# A nanobody against a DUF6894 family protein

The surface covered by this nanobody joined one face of a helix to neighbouring strands and a loop, mixing exposed charges with hydrophobic patches. It belonged to a DUF6894 family protein from Methylobacterium planeticum.

Target sequence: MPRYYFDLYAGGRTIRDDCGTELPDLKQAGERAIGALADHAQASSPNAPFAGSVTVRDADGGKLMTADMLLRSERRQA

Starting nanobody: QVQLQESGGGLVQAGGSLRLSCAASGTTFIHLARGWYRQAPGKEREFVATITSDGGTNYADSVKGRFTISRDNAKNTVYLQMNSLKPEDTAVYYCAVGLLFNSLSERNVAYWGQGTQVTVSS

Backbone model:
């Protein structure tokens, strides 16, 4: 199985994944990246915007995809 | 707001067992790695165990075969079963949630618990 590496950018933090994970394909790697972003977005305050991204790299360091998540909520006066 | 609450620590004689729990509140972390670190007095915090979002586990060499990490996503809780405890296991144990699903290093911890004391007497 190919090995994928996940670099996170969220909340002013930057994390480079030096370990990687073997996954069957890029589709599953993307689903994992999106799931992680969703957990972080849900942990955010509902009154604050969330912005984050995960870049998926291959074993040679090539960037295969980036998942971006932007969340803004707005309460509306009745 | 996210909170992690450890429980199950205490005083135990060498050879005994303890089960630590780490309940999360404020959100669920089903897509992120969870794990345990420990810190003995005067020492740096050290890795104990991690469990990935899909259930893969990894352990420090010093605890392999004695400790078992598990997770219950429905309860948003991670457990550490500690068997055959030794005085060298005496430390404050911290639970951790990773920034990603697949690894837990000290620099990629998103959230730390408050810690629970484990004391193993000889």

Nothing was measured in a laboratory, so every structure and outcome here was computed. Residues were numbered sequentially along each chain, without an antibody numbering scheme. All changes were made in the nanobody, and each variant was compared with the baseline, the best design up to that point.

## The helix face and the CDR3 flank

His31Thr altered a CDR1 residue that packed against the target's Gly35 and Asp39, hydrogen bonding to the backbone of the first and to the second. Predicted recognition of the target was poorer than in the baseline. No reliable pose emerged, perhaps because the shorter threonine could not replace histidine's polar contacts in this setting.

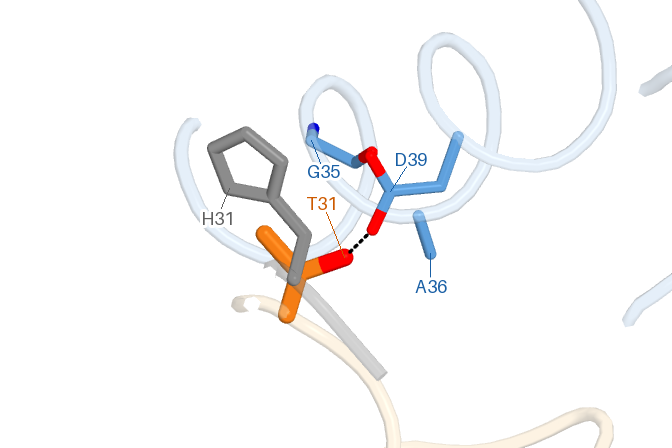
His31Thr beside target Gly35, Ala36 and Asp39, with the old side chain gray, the new one orange and target residues blue. Only one of the repeated predictions is pictured each time, with dashes for its possible hydrogen bonds; the description keeps to bonds found in a majority of the models.

His31Leu exchanged the same hydrogen-bonding ring for a hydrocarbon side chain. This sharply reduced predicted binding and left the pose uncertain. Leucine offers no polar group, which may have suited the target's charged Asp39 badly.

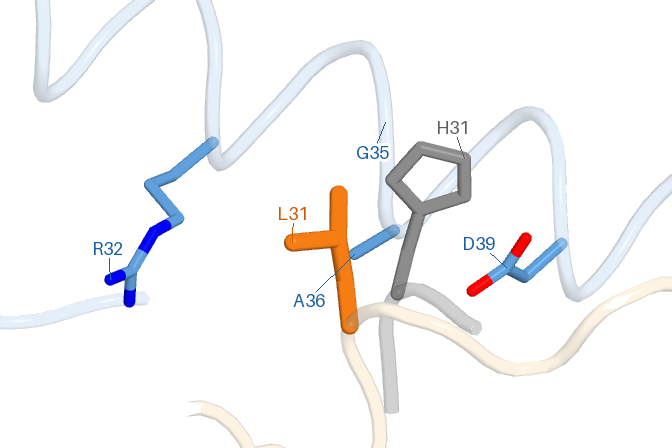
His31Leu with target Arg32, Gly35, Ala36 and Asp39.

Arg107Ser shortened a CDR3 residue that only grazed the target's Arg13 and Ile15. The modelled interface was plausibly as stable as before. Serine still brushed Ile15, and the arginine had apparently contributed little.

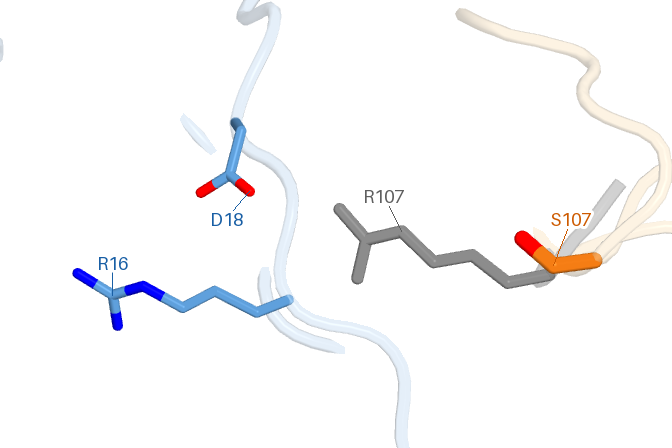
Arg107Ser near target Arg16 and Asp18.

Ser103Thr added a methyl group where CDR3 rested on the target's Cys19. Predicted recognition was about equal to the baseline's. Threonine lost that packing and just reached target Ile15, suggesting that the Cys19 contact was dispensable here.

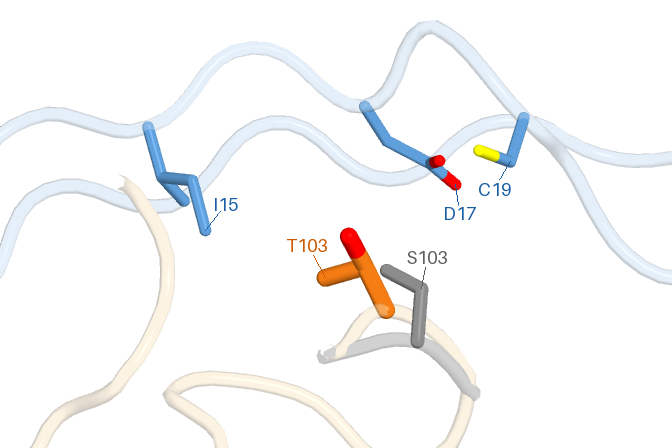
Ser103Thr with target Ile15, Asp17 and Cys19.

Leu32Pro and Asp54Tyr came together. In CDR1, Leu32 had packed on the target's Ala36, Asp39 and His40, while Asp54 in CDR2 formed a salt bridge with target Arg32. The pair greatly reduced predicted binding, and no dependable pose remained. Lost packing, lost charge pairing or both could have been responsible. The starting design remained the baseline.

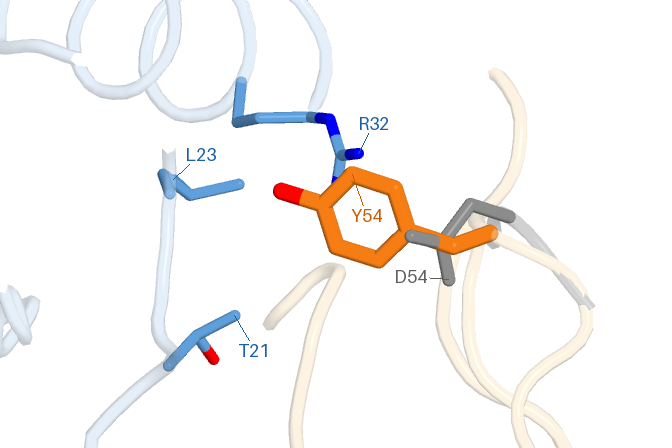
Asp54Tyr, with the variant overlaid on the earlier pose, near target Thr21, Leu23 and Arg32.

## The helix end and the loop around target Thr21

Thr27Tyr enlarged a CDR1 residue lying against the target's Gln42 and Ala43. The modelled interface was plausibly more stable, and this variant became the baseline. Tyrosine kept the same partners, while the nanobody's Thr28 gained a backbone hydrogen bond to Gln42 and its Phe29 packed on Ala43. The ring may have helped settle the loop against the helix.

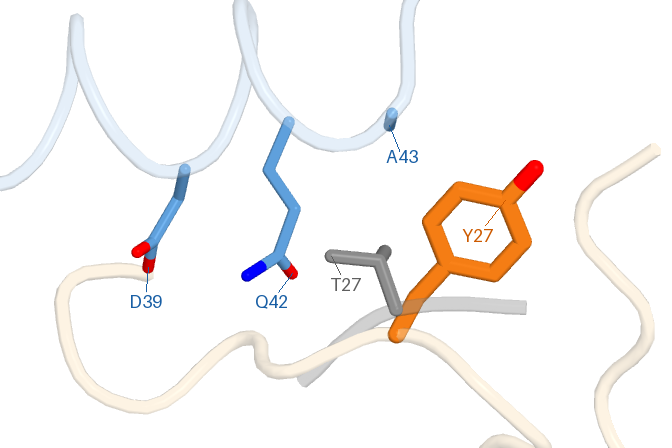
Thr27Tyr with target Asp39, Gln42 and Ala43.

Asn102Ser shortened a CDR3 residue that hydrogen bonded to the target's Asp17 and Thr21. Predicted recognition was poorer, and the change was dropped. Serine held only Thr21, and the nanobody's Thr28 lost its bond to target Gln42. From this loop position, serine probably could not reach Asp17.

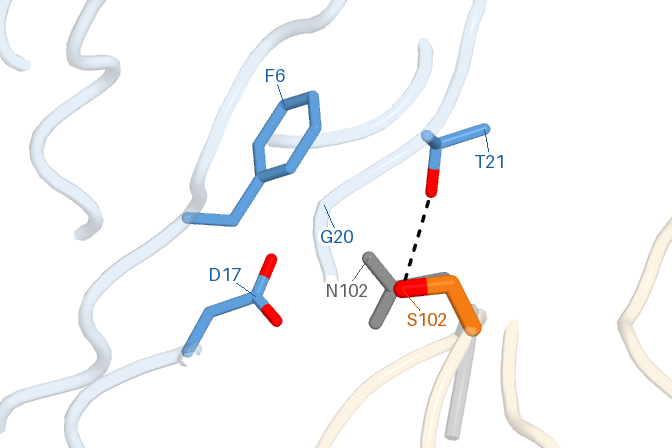
Asn102Ser with target Phe6, Asp17, Gly20 and Thr21.

His31Thr was next combined with Thr52Ile. The histidine bonded to the target's Gly35 and Asp39, whereas Thr52 in CDR2 had no lasting contact. The pair reduced predicted binding and was discarded. The pose was unresolved, as with His31Thr alone, so the isoleucine's share was unclear.

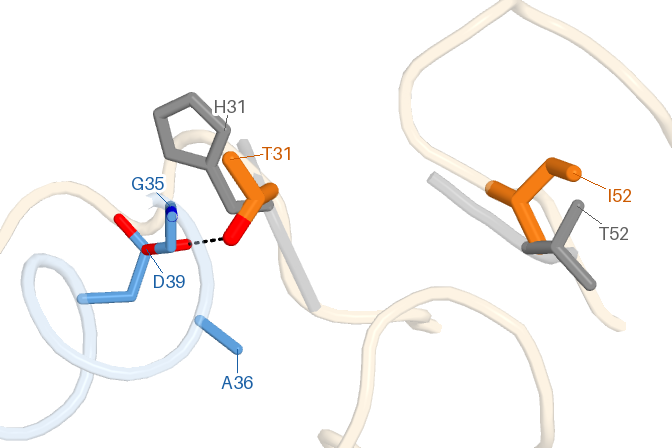
His31Thr and Thr52Ile, with target Gly35, Ala36 and Asp39.

Ile30Arg and Phe101Pro changed CDR1 and CDR3 together. Ile30 had bonded through its backbone to the target's Asp39, and Phe101 had packed on target Phe6, Thr21 and Arg32. The modelled interface was plausibly more stable, and both changes entered the baseline. Arginine kept the backbone bond, while proline retained only Phe6. The nanobody's His31 gained packing on target Ala36 and its Asn102 on Thr21, although Thr28 lost its bond to Gln42. A compact, stiffer CDR3 or a positive charge near Asp39 might have helped, but neither change was tested alone.

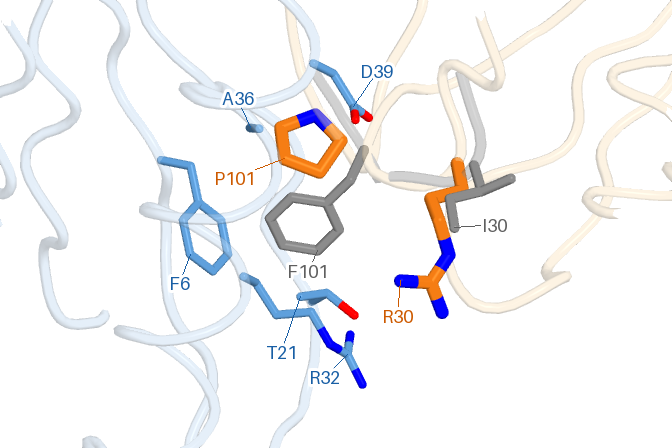
Phe101Pro and Ile30Arg, with target Phe6, Thr21, Arg32, Ala36 and Asp39.

Asn102Ser was then repeated beside the new proline, where the asparagine packed on the target's Thr21. Predicted recognition improved, and the serine was carried forward. It hydrogen bonded to target Asp17 and packed on Gly20 and Thr21. The nanobody's Ser103 also bonded to Asp17, and Thr28 regained Gln42, though Val2 left Ala43. The reshaped loop had probably brought a short side chain within reach of Asp17.

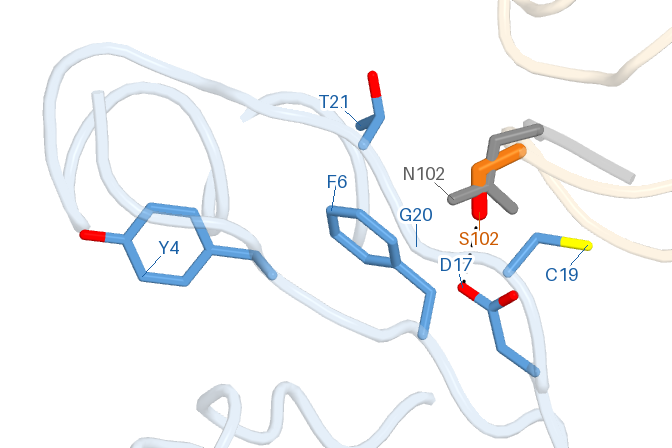
Asn102Ser with target Tyr4, Phe6, Asp17, Cys19, Gly20 and Thr21.

## The helix contacts and their neighbours

His31Leu was paired with Tyr111Asn. Histidine now lay against the target's Gly35, Ala36 and Asp39 with its hydrogen bonds intact, and Tyr111 in CDR3 packed on target Ala43. The pair sharply reduced predicted binding and was not kept. No reliable pose was found. His31Leu alone had done similar damage earlier, so the cost of losing the tyrosine could not be judged.

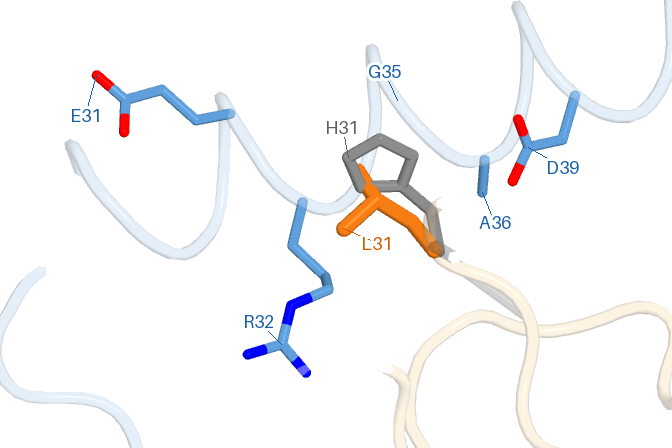
His31Leu with target Glu31, Arg32, Gly35, Ala36 and Asp39.

Thr52Ile, on its own, made a CDR2 residue without steady target contacts more hydrophobic. The modelled interface was plausibly less stable, so threonine stayed. Isoleucine grazed the target's Thr21, and the nanobody's Pro101 gained packing on Ala36 while Thr28 lost its bond to Gln42. These small shifts did not clearly explain the decline.

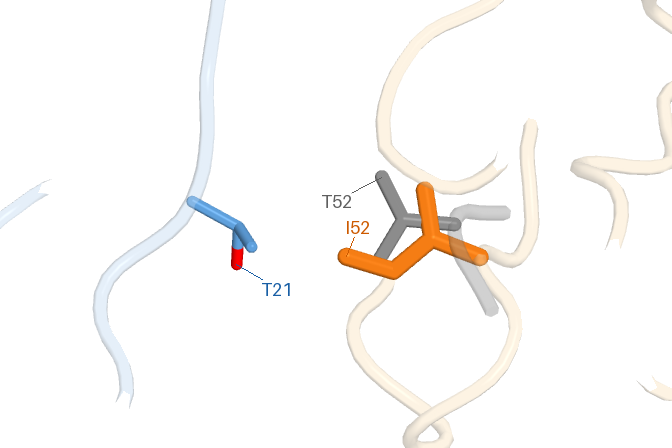
Thr52Ile near target Thr21.

Tyr27Thr and His31Thr replaced both the tyrosine on the target's Gln42 and Ala43 and the histidine on Gly35, Ala36 and Asp39. Predicted recognition improved, and the pair joined the baseline. Thr27 touched only Ala43, while Thr31 packed on target Arg32, Gly35 and Ala36 and kept the backbone bond to Asp39. The nanobody's Leu32 gained a backbone bond to Asp39, and its Ser53 bonded to target Arg32. Some contacts were lost, including Thr28 with Gln42 and Leu100 with Leu8.

Smaller side chains may have let CDR1 sit closer to the helix, though neither change could take sole credit. Threonine at both positions had fared worse in the first variant, which suggested a dependence on the intervening changes at 30, 101 and 102.

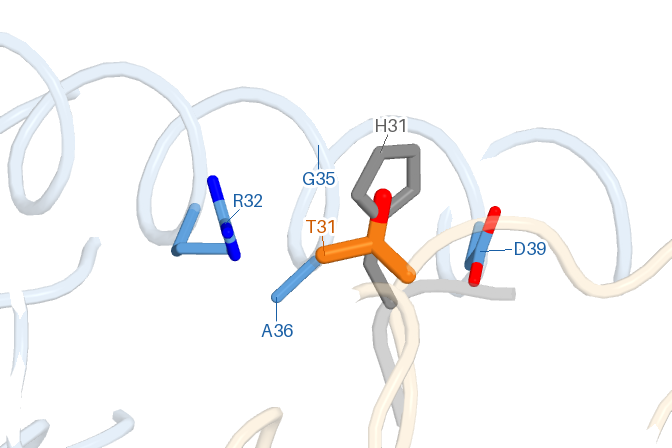
His31Thr with target Arg32, Gly35, Ala36 and Asp39.

Ser102Asn and Ser103Thr enlarged adjacent CDR3 residues. Ser102 had bonded to the target's Asp17 and packed on Phe6, Gly20 and Thr21, while Ser103 rested on Cys19. The pair reduced predicted binding, and both serines stayed. Asparagine bonded to Asp17 and the Gly20 backbone but lost Phe6, threonine kept Cys19, and the nanobody's Ser53 lost target Arg32. The added bulk may have displaced the loop, consistent with the earlier preference for serine beside Pro101.

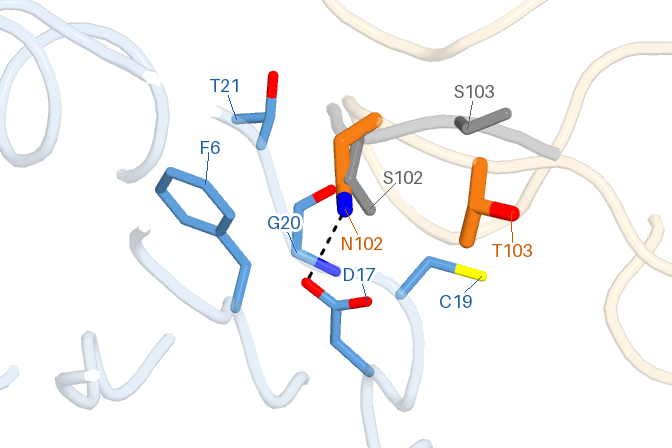
Ser102Asn and Ser103Thr with target Phe6, Asp17, Cys19, Gly20 and Thr21.

## Side chains around the helix

Thr28Ile and Arg107Asp altered a CDR1 residue that skimmed the target's Asp39 and Gln42 and a CDR3 residue with no stable partner. The modelled interface was plausibly as stable as before, and neither change was adopted. Contacts at both positions were unchanged, suggesting that even a charge reversal at 107 lay too far out to matter.

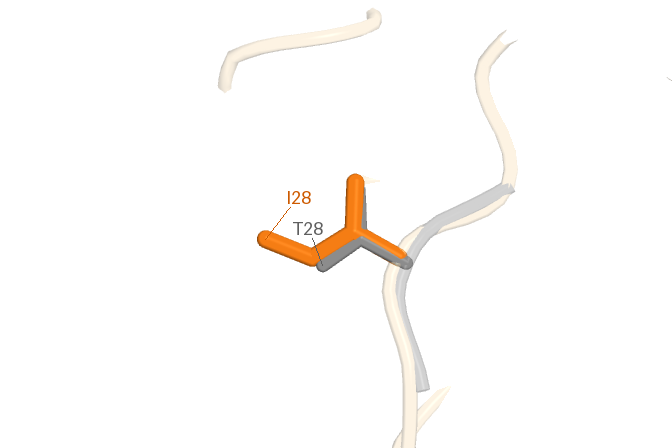
Thr28Ile, with no target residue close enough to be drawn.

Leu32Met replaced the leucine that packed on the target's Ala36, Asp39 and His40 and bonded through its backbone to Asp39. Predicted recognition was far poorer, and leucine stayed. No trustworthy pose remained. Methionine is also hydrophobic, so the site probably depended on leucine's branched shape.

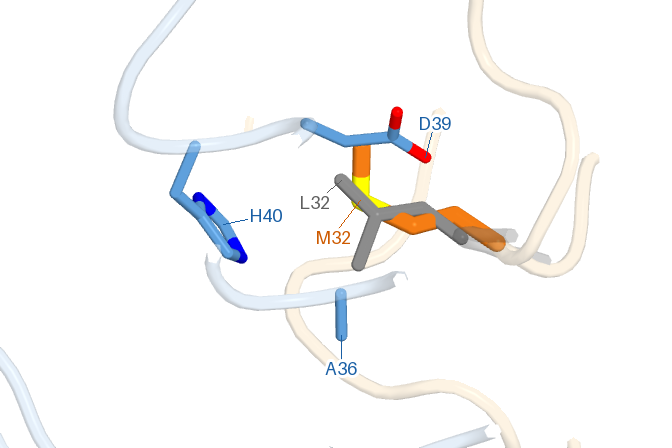
Leu32Met with target Ala36, Asp39 and His40.

Thr28Ile was also tried alone, at the same glancing contact with the target's Asp39 and Gln42. It left predicted binding essentially unaltered and was not retained. Isoleucine skimmed the same residues, as expected of a largely exposed side chain.

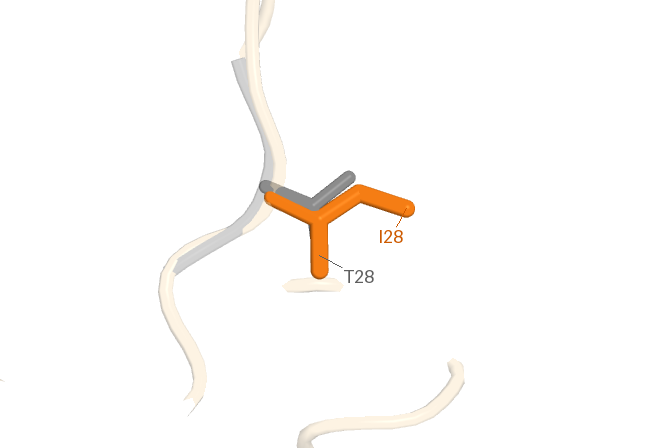
Thr28Ile, with no target residue within drawing range.

Gly56Ser added a side chain at a CDR2 position with no consistent target contact. The modelled interface was plausibly as stable as before, and the baseline stood. Serine found no steady partner either, which probably explained the indifference.

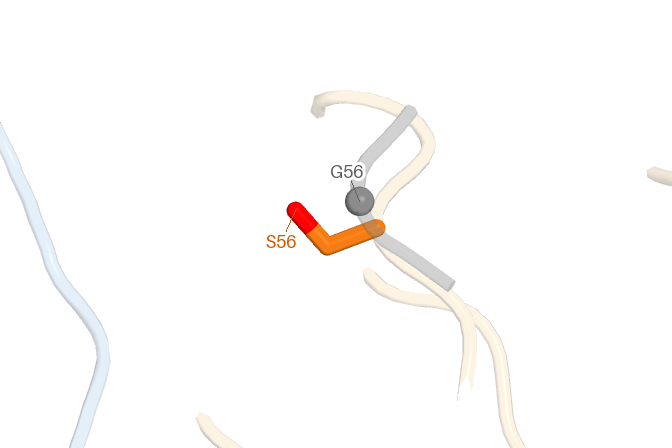
Gly56Ser, with no target residue near enough to show.

## The interface as a whole

The best design carried Ile30Arg, His31Thr, Phe101Pro and Asn102Ser, with position 27 back at threonine. Its interface was modelled with confidence, and its predicted binding was far better than at the start.

Final nanobody: QVQLQESGGGLVQAGGSLRLSCAASGTTFRTLARGWYRQAPGKEREFVATITSDGGTNYADSVKGRFTISRDNAKNTVYLQMNSLKPEDTAVYYCAVGLLPSSLSERNVAYWGQGTQVTVSS

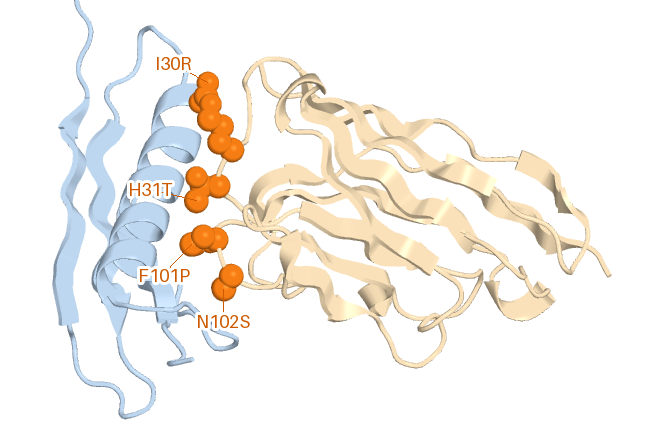
The final complex, with the target pale blue, the nanobody pale orange and side chains differing from the start as orange spheres.

On the helix, the predictions favored backbone hydrogen bonds from nanobody positions 30 to 32 to the target's Asp39, with leucine at 32 against Ala36 and His40. Arg30 also reached target Gln42, and Ser53 and Asp54 supplied polar and acidic partners for target Arg32. Position 31 suited histidine in the starting design, and threonine only alongside the other retained changes.

On the strands and loop, the predictions favored compact Pro101 and Ser102 over the target's Phe6, with the serine bonding to Asp17. The nanobody's Leu99 and Leu100 covered the hydrophobic patch around target Ile15, though neither was varied. Positions 28, 56 and 107 tolerated the changes tried without gain. The predictions argued against leucine at 31, methionine at 32, isoleucine at 52, Leu32Pro with Asp54Tyr, and enlarging 102 and 103 together. They also warned against judging a change apart from its neighbours.